Shaping a nanobody against an Actinomycetota acetyltransferase

Our target is an acetyltransferase from Actinomycetota, possibly one domain of the full protein: MSEIEIQVRRFDAAESQALIRAALADLGQRYGGSGDETPVDAAEFEPPAGTFLVAYLDGRPVGCGGWRSHGDDGETAELKRMYTAPAARGRGVARSVLAAVERSAREQGRKRIILECGDRQPEALALYTAAGYEPIPNFGFYRNEPGCLSFARPL

Our binder is a nanobody of 124 residues, which starts out as: QVQLVESGGGLVQAGGSLRLSCAASERLSGFPILGWFRQAPGKEREFVAAISWRFGNTDYADSVKGRFTISRDNNKNTISLQMNSLKPEDTAVYYCAADKNGFYYLTEEEYDHWGQGTQVTVSS

Predicted starting complex, target first:
């Protein structure tokens, strides 16, 4: 039985960056552009104020996701860089990564998690809706873009 | 079907303030996003402000940002719009709206429920 293993990894590690590049390339194909131009710093995804996680199936990295702190209140985590490689889709990887990100943020005292996604990501919308996320007014780098959607969940 | 009723409109001089309130016949917690829109004579209804009922996150039209504040009150089952530094350009009928589906809060077509509106007139 294949099990999903999820491990904390550095955002700037080579394995992490390969998955991040794949995630950004996928977004770029969907929107006809360069992917996500939101400013990020690798240090934002370091514990305790953030984390980055990589998911493995049979020892192979197949997915990722992370959170960083949003604002200065110590209460809000922002989900970033959710990705599942095409060959591993439909196997619960994204759901497992999301749960692990949420647990990590909760353990670090965050009261809520927020995210941006686009209306051309129907599988992400389905994932977040099934996980109990609900729409909120836009907050991020893409807040004024027509296809930008924002969601939140309590932790 | 929820009924929304705005109050607090009136006549005010430029630079003044007004506070609008919106009451509802059903719990507003059933709507992810609540909003204020406005319509000046001869113009289309335009977005003013939105708030997440549960999380309190807000967004504002650029023309009112820094001057207007949307808020919610769980105990009174209301949302409010505090309007400061009013300009003649803010003269409009102001509408409260509720969106059960919540995705495209800037677009009036996505809101299912509307109040009758309250007139705000800002004199120079």
């Amino acid at each position: 039985m294949s099990e999903i293993e999820i491990q904390v990894r550095r955002f700037d590690a080579a394995e992490s960056q390969a998955l991040i590049r794949a995630a950004l390339a996928d977004l770029g194909q969907r929107y006809g552009g360069s992917g996500d131009e939101t400013p990020v710093d690798a240090a934002e995804f370091e514990p305790p104020a953030g984390t980055f996680l990589v998911a493995y199936l049979d020892g192979r990295p197949v997915g990722c996701g992370g959170w960083r702190s949003h604002g200065d209140d110590g209460e809000t985590a922002e989900l970033k860089r959710m990705y599942t490689a095409p060959a591993a889709r439909g196997r619960g990887v994204a759901r497992s990564v999301l749960a692990a990100v949420e647990r990590s943020a909760r353990e670090q005292g965050r009261k809520r998690i927020i995210l941006e996604c686009g209306d051309r990501q129907p599988e992400a919308l389905a994932l977040y809706t099934a996980a109990g996320y609900e729409p909120i007014p836009n907050f991020g780098f893409y807040r004024n873009e027509p296809g930008c959607l924002s969601f939140a969940r309590p932790l | 079907q929820v009924q929304l009723v705005e109050s607090g409109g009136g006549l005010v001089q430029a630079g003044g303030s007004l506070r609008l309130s919106c009451a509802a016949s059903e719990r507003l917690s059933g709507f992810p996003i609540l909003g204020w829109f406005r319509q000046a004579p001869g113009k289309e209804r335009e977005f003013v402000a939105a708030i997440s009922w549960r999380f309190g996150n807000t967004d504002y039209a650029d023309s009112v940002k820094g001057r207007f504040t949307i808020s919610r009150d769980n105990n009174k089952n209301t949302i409010s719009l505090q309007m400061n530094s009013l300009k003649p350009e803010d003269t409009a009928v102001y509408y409260c709206a509720a969106d059960k589906n919540g995705f495209y809060y800037l677009t009036e077509e996505e809101y299912d429920h509307w109040g009758q509106g309250t007139q705000v007139t800002v004199s120079s």

Residues are numbered straight along each chain, with no antibody numbering scheme. Every structure and binding effect here is a computed prediction, and nothing has been measured.

The site centers on a target loop running from Glu134 to Asn138, with a strand carrying Ala152, Arg153 and Pro154 alongside. The binder's CDR1 sets Ile33 against that loop. In CDR2, Phe55 bridges loop and strand, while Arg54 and Asp59 form salt bridges with the target's Glu134 and Arg143. CDR3 brings Phe103, Tyr104 and Tyr105 to the target's Leu149, Asp119 and Asn138, respectively.

We begin with I33M, and the binder with this swap is predicted to be a far weaker hit than the starting design. Ile33 rests against the target's Pro135, Ile136 and Pro137. With methionine, the complex cannot be modelled reliably, so we have no new contacts to read. Perhaps a long, flexible chain fits this surface less well than a compact, branched one.

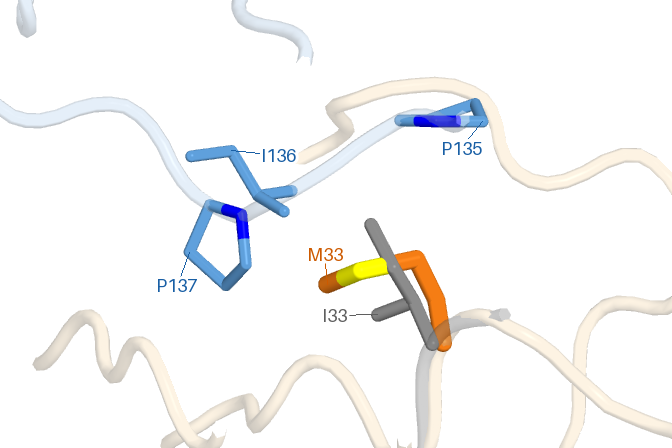
I33M laid onto the earlier design's pose near target Pro135, Ile136 and Pro137, with the old side chain in gray, the new one in orange and target residues in blue. These views use one predicted model apiece and draw its polar contacts as dashes; a bond that most other predictions lack is treated as absent in the text.

Applied together to the starting design, I33F, R54K and D59Q strongly disfavor predicted binding. These swaps alter the contact with the target loop and both salt bridges, shortening the partner of Glu134 and neutralizing the partner of Arg143. Again no trustworthy pose emerges, and we can't apportion the blame.

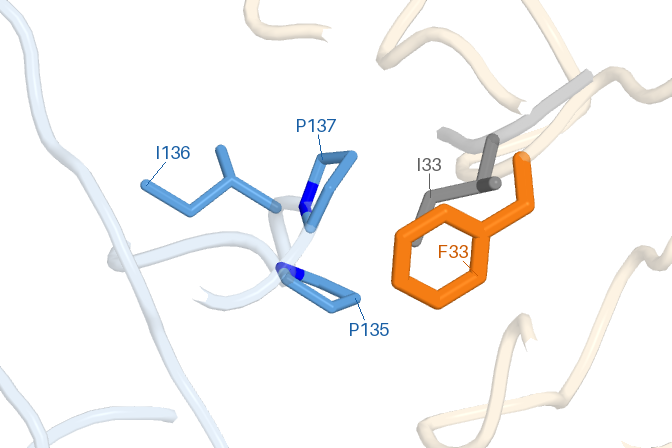
I33F beside target Pro135, Ile136 and Pro137.

The N57D and F103I variant's predicted affinity for the target increases. In CDR2, Asn57 lay against the target's Ile136, whereas Asp57 meets Pro137 and forms a salt bridge with Arg112. In CDR3, Phe103 touched Pro135, Leu149 and Phe151, and the smaller isoleucine keeps only Leu149. The binder's Arg54 also loses its packing against Glu134. The new charge pair is a plausible source of the gain, though neither swap is tested alone. We carry both forward.

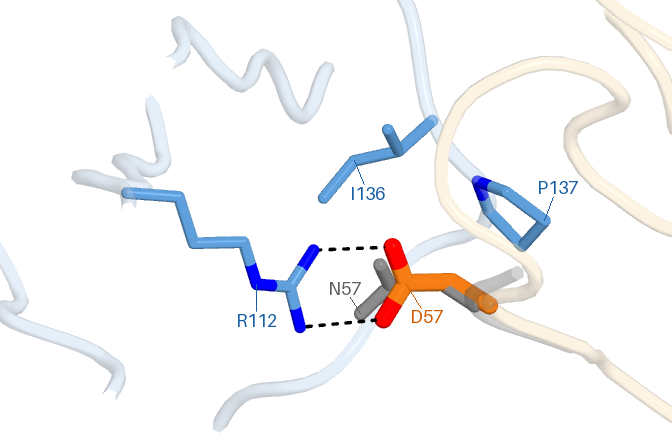
N57D with target Arg112, Ile136 and Pro137.

The predicted binding verdict for D57F is an improvement. The salt bridge goes, and the phenyl ring lies against the target's Arg112, Ile114 and Ile136, while the binder's Arg54 settles back against Glu134. Arginine offers a hydrocarbon stem as well as a charge, and with two isoleucines beside it, this patch seems to reward nonpolar cover more than an exposed ion pair. This becomes the best design so far.

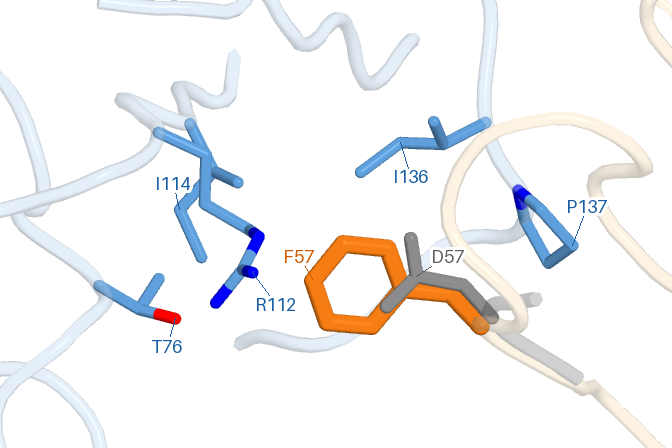
D57F among target Thr76, Arg112, Ile114, Ile136 and Pro137.

Let's talk about I33F on its own. It is predicted to hurt binding badly. In the best design so far, Ile33 touches the target's Ile136 and Pro137, and phenylalanine keeps these and adds Pro135. The contacts therefore don't explain the loss. Taken with methionine, the result suggests that shape matters here more than simply being hydrophobic.

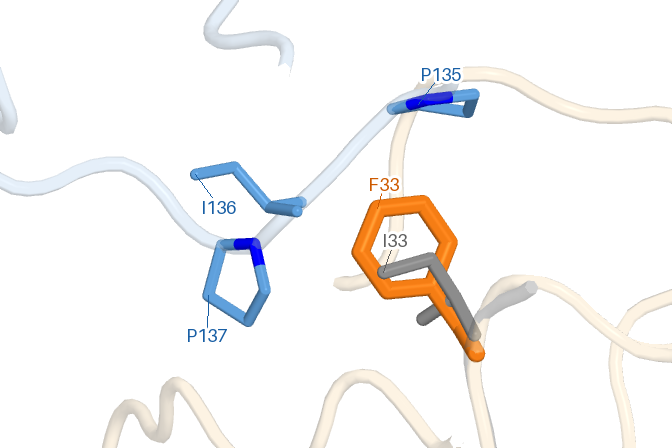
I33F against target Pro135, Ile136 and Pro137.

The binder with F55Y is a much weaker predicted hit than the best design so far. Phe55 nestles among the target's Arg112, Glu134, Ile136, Ala152, Arg153 and Pro154. Tyrosine keeps all these neighbors, though the binder's Arg54 no longer lies against Glu134. The added hydroxyl finds no hydrogen bond, so it may be crowding a snug site or paying to shed water.

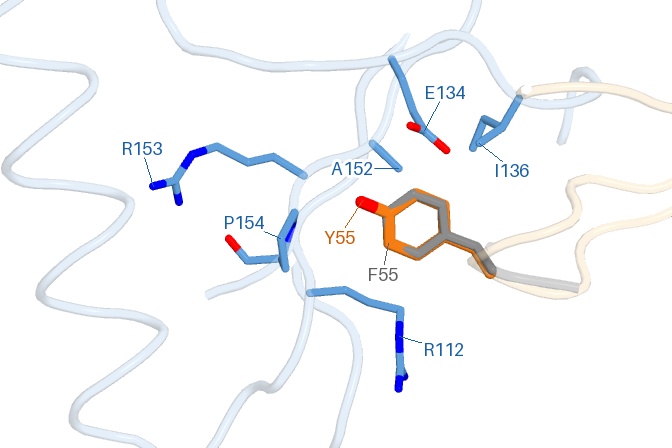
F55Y surrounded by target Arg112, Glu134, Ile136, Ala152, Arg153 and Pro154.

Applied to the best design so far, F55W, T58Y and Y104R heavily disfavor binding in the model. Trp55 keeps most of the old ring's neighbors and hydrogen-bonds to the target's Glu134, but the binder's Phe57 loses Arg112. Position 58 only skims the target with either side chain. Arg104 stays against Leu149, trades tyrosine's hydrogen bond to Asp119 for a salt bridge, and bonds to the backbone of Pro146. Crowding at 55 would fit the tyrosine result, but any of these swaps could be responsible.

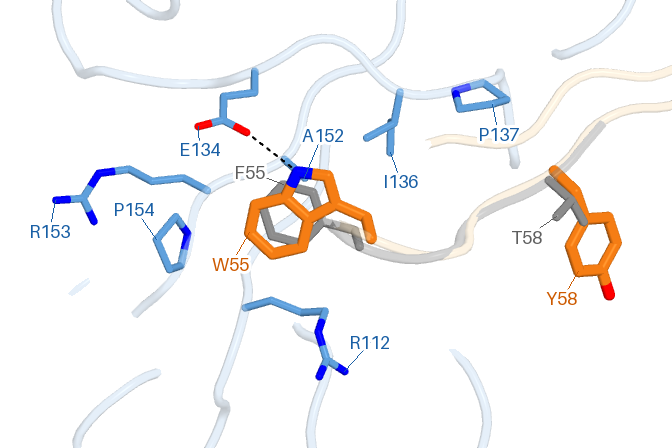
F55W and T58Y near target Arg112, Glu134, Ile136, Pro137 and Ala152 through Pro154.

The Y105G variant's computed affinity drops sharply. Tyr105 lies on the target's Pro137 and hydrogen-bonds to the backbone of Asn138, and glycine holds neither contact. The binder's Tyr104 now meets Ile136 and Pro137 and loses its bond to Asp119, while Ile103 leaves Leu149 and Arg54 leaves Pro154. The ring at 105 probably helps keep its neighbors in place.

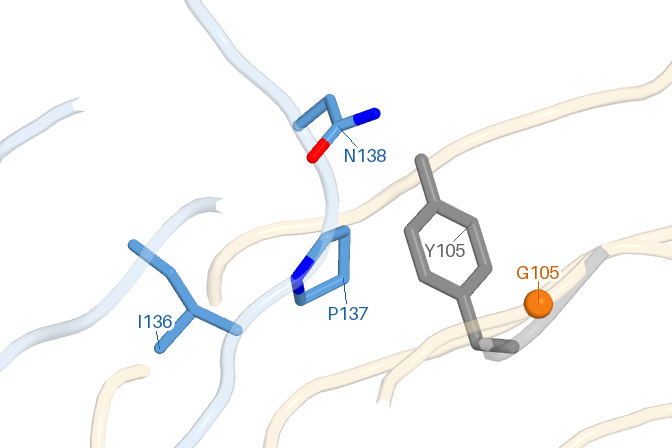
Y105G beside target Ile136, Pro137 and Asn138.

For Y105F, the predicted verdict is much worse binding. The ring rests on the target's Pro137 and Asn138, but the backbone hydrogen bond is gone. Elsewhere, the binder's Ile33 gains Pro135 and Arg54 loses Pro154. Since only a hydroxyl has been removed, we can infer that a ring alone is not enough here.

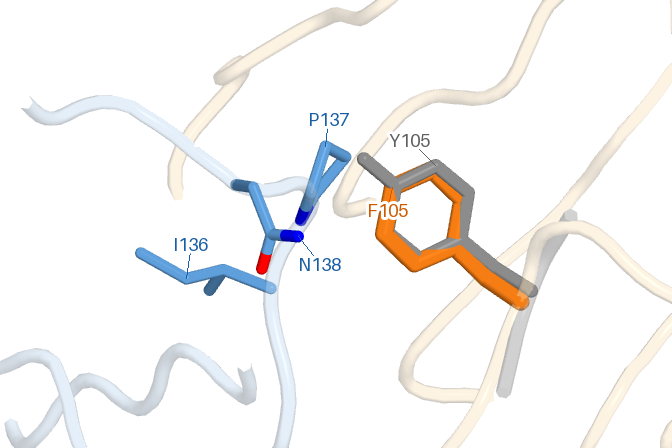
Y105F beside target Ile136, Pro137 and Asn138.

Now consider N101G with Y105Q. The pair is predicted to hurt binding. Position 101 merely brushes the target's Pro135, before and after. Gln105 keeps none of tyrosine's hold on the loop, and the binder's Tyr104 loses both Asp119 and Leu149. That points toward position 105, though this variant doesn't separate the swaps.

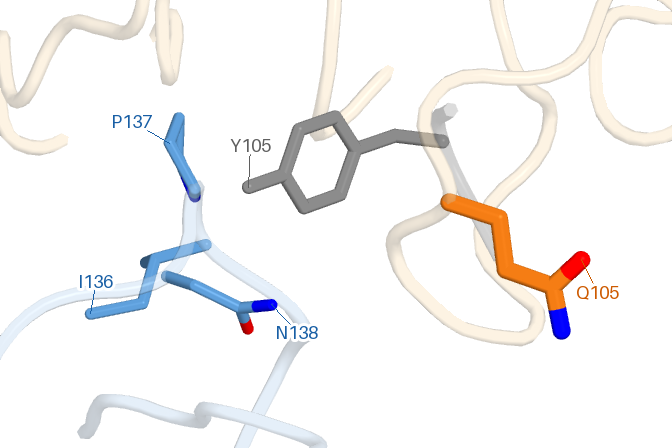
Y105Q with target Ile136, Pro137 and Asn138.

The binder with N101L is predicted to be a hit comparable to the best design so far. Leucine, like asparagine, only grazes the target's Pro135, so a greasier side chain presumably has little to bury. We keep Asn101.

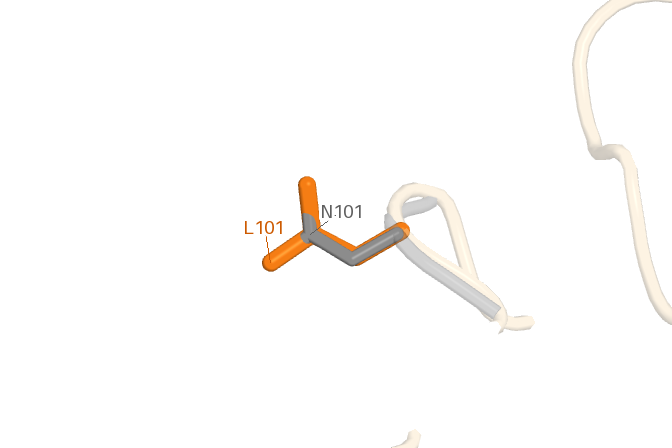
N101L, with no target residue close enough to be drawn.

Applied together, G102P, I103R and T107S favor predicted binding. Position 102 stays at the fringe of the target's Pro135, and 107 stays out of the interface. Ile103 sat against Leu149, whereas Arg103 only lightly meets Leu149 and the helix residue Leu125. The binder's Ile33 regains Pro135. These contacts hardly explain the gain. Proline may stiffen CDR3 in a useful shape, but no swap can be credited individually. All three enter the best design so far.

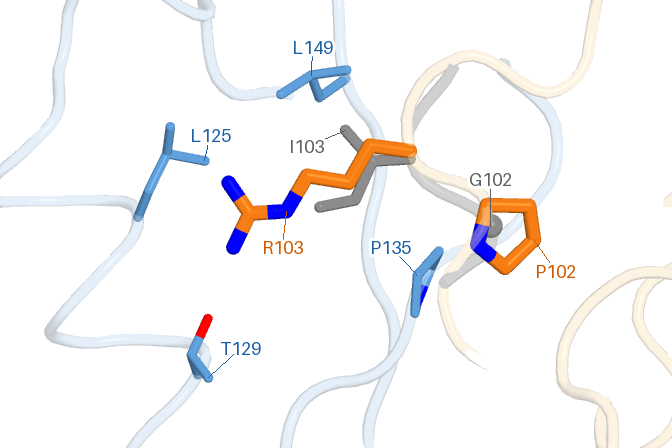
I103R and G102P near target Leu125, Thr129, Pro135 and Leu149.

The Y105Q variant's predicted affinity, with this swap now made alone, falls steeply. Glutamine keeps the contact with the target's Pro137 and even the bond to the Asn138 backbone. However, it stops lying against Asn138, and the binder's Tyr104 loses Asp119 and Leu149. So phenylalanine has the ring without the bond, and glutamine the bond without the ring. The position seems to need both.

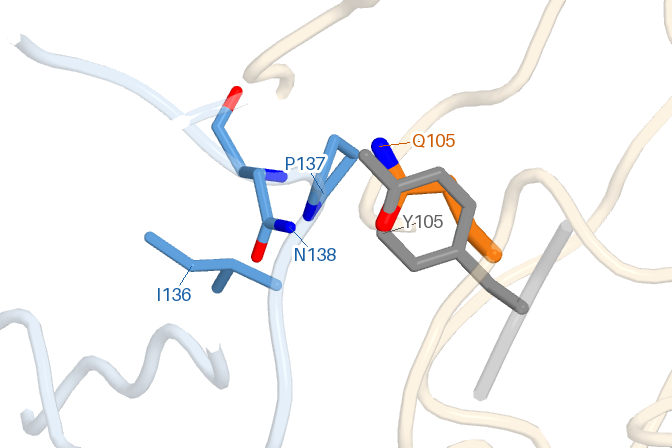
Y105Q next to target Ile136, Pro137 and Asn138.

For N101G, Y105Q and E110G, the computed verdict is far worse binding. Gln105 has no lasting hold on the target, Gly101 just skims Pro135, and position 110 is out of contact either way. Losing the tyrosine is probably sufficient explanation, given its effect alone.

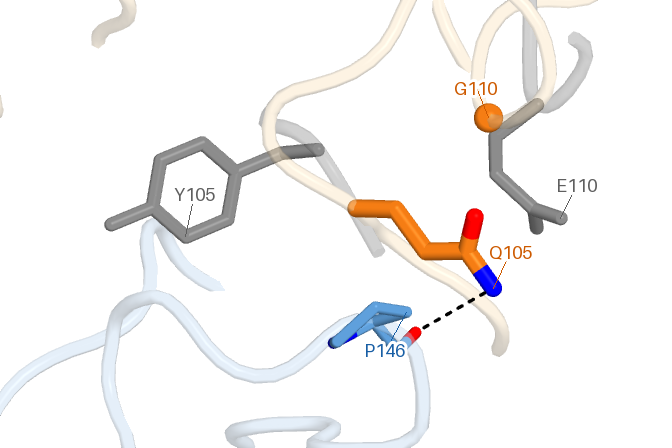
Y105Q and E110G near target Pro146, with the old binder laid onto the new pose.

Let's turn to G30N with Y105Q. This pair is expected to hurt binding greatly. Position 30, in CDR1, doesn't engage the target with either residue. Gln105 leaves Pro137 and Asn138 for faint contact with Gly147, Cys148 and Leu149, and the binder's Tyr104 loses its bond to Asp119. Glutamine appears unable to anchor this part of CDR3.

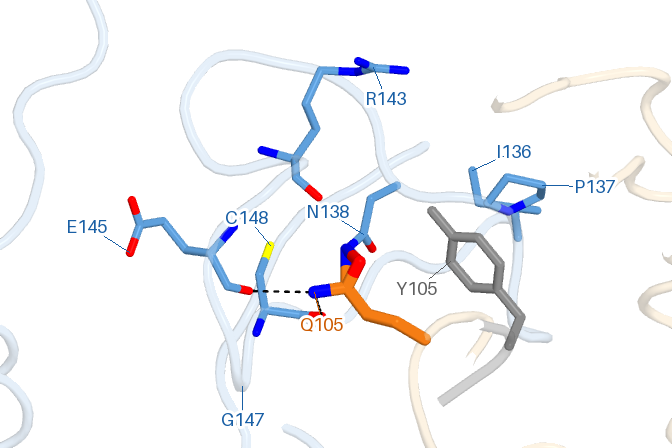
Y105Q among target Ile136, Pro137, Asn138, Arg143, Glu145, Gly147 and Cys148.

The binder with I51V and Y105Q is a far weaker predicted hit than the best design so far. Trimming position 51, in CDR2, leaves its marginal contact with the target's Pro137 unchanged. Gln105 lies against Pro137 and Asn138 but lacks the hydrogen bond, and the binder's Tyr104 again lets go of Asp119 and Leu149.

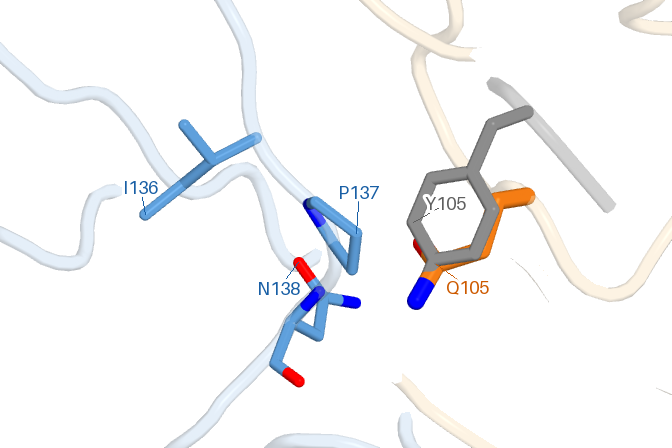
Y105Q alongside target Ile136, Pro137 and Asn138.

Applied to the best design so far, Y105Q with E110G strongly disfavors modelled binding. Position 110 remains away from the target, Gln105 disengages from the loop, and the binder's Tyr104 loses the same partners. No companion swap has made up for the missing tyrosine.

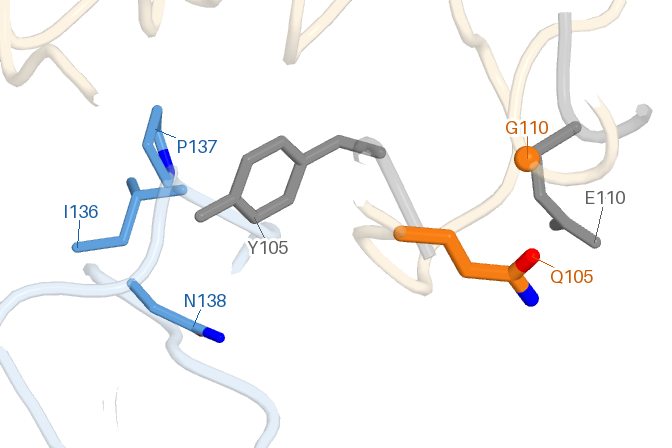
Y105Q shown with target Ile136, Pro137 and Asn138.

The I51P variant's predicted affinity decreases greatly. Proline grazes the target's Pro137 just as isoleucine does, but its neighbors shift. The binder's Ser52 moves from Ile136 to Pro137, and Phe57 loses Arg112 while picking up His70 and Phe139. Proline restricts the backbone and lacks an amide hydrogen, so it may distort the strand leading into CDR2.

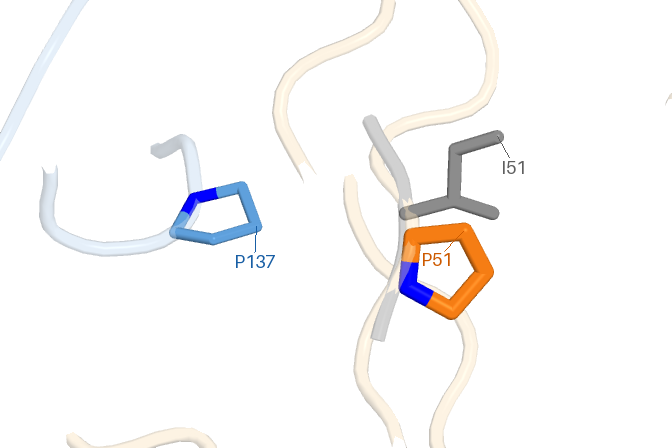
I51P near target Pro137.

The best design overall is thus the one that took up G102P, I103R and T107S. It differs from the start by N57F, G102P, F103R and T107S, has a confidently modelled interface, and is predicted to bind far better.

Its sequence is: QVQLVESGGGLVQAGGSLRLSCAASERLSGFPILGWFRQAPGKEREFVAAISWRFGFTDYADSVKGRFTISRDNNKNTISLQMNSLKPEDTAVYYCAADKNPRYYLSEEEYDHWGQGTQVTVSS

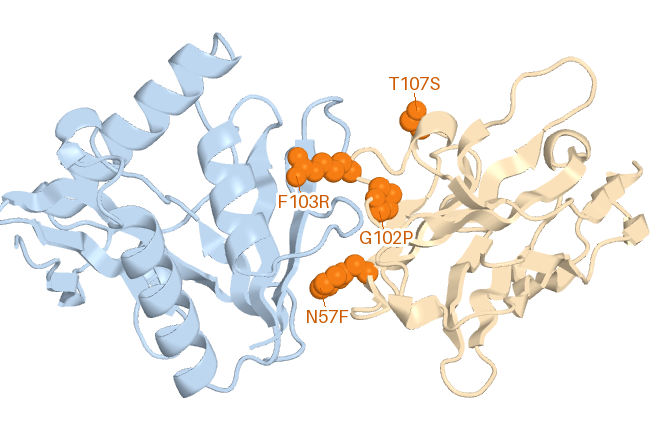
The whole final complex, with the target in pale blue, the binder in pale orange and the side chains that differ from the start as orange spheres.

So what does this target want? The predictions favor nonpolar cover for its loop around Ile136 and the neighboring strands. That means compact, branched isoleucine at binder position 33, and phenylalanine at 55 and 57, the latter reaching the target's Arg112 and Ile114. They favor tyrosine at 105, apparently for both its ring and its hydrogen bonding, next to Tyr104, which holds the target's Asp119 and Leu149. The binder's Arg54 and Asp59 keep their salt bridges to Glu134 and Arg143, although neither they nor Tyr104 were changed in isolation. There is more room for variation in CDR3 just before the tyrosines, where leucine at 101 is neutral and Pro102 and Arg103 come in as part of a favorable group.

The predictions argue against methionine or phenylalanine at 33, larger rings at 55, proline at 51, and glycine, phenylalanine or glutamine at 105. They also caution against judging a swap by its new contacts alone, since here an added contact or salt bridge can accompany much weaker predicted binding.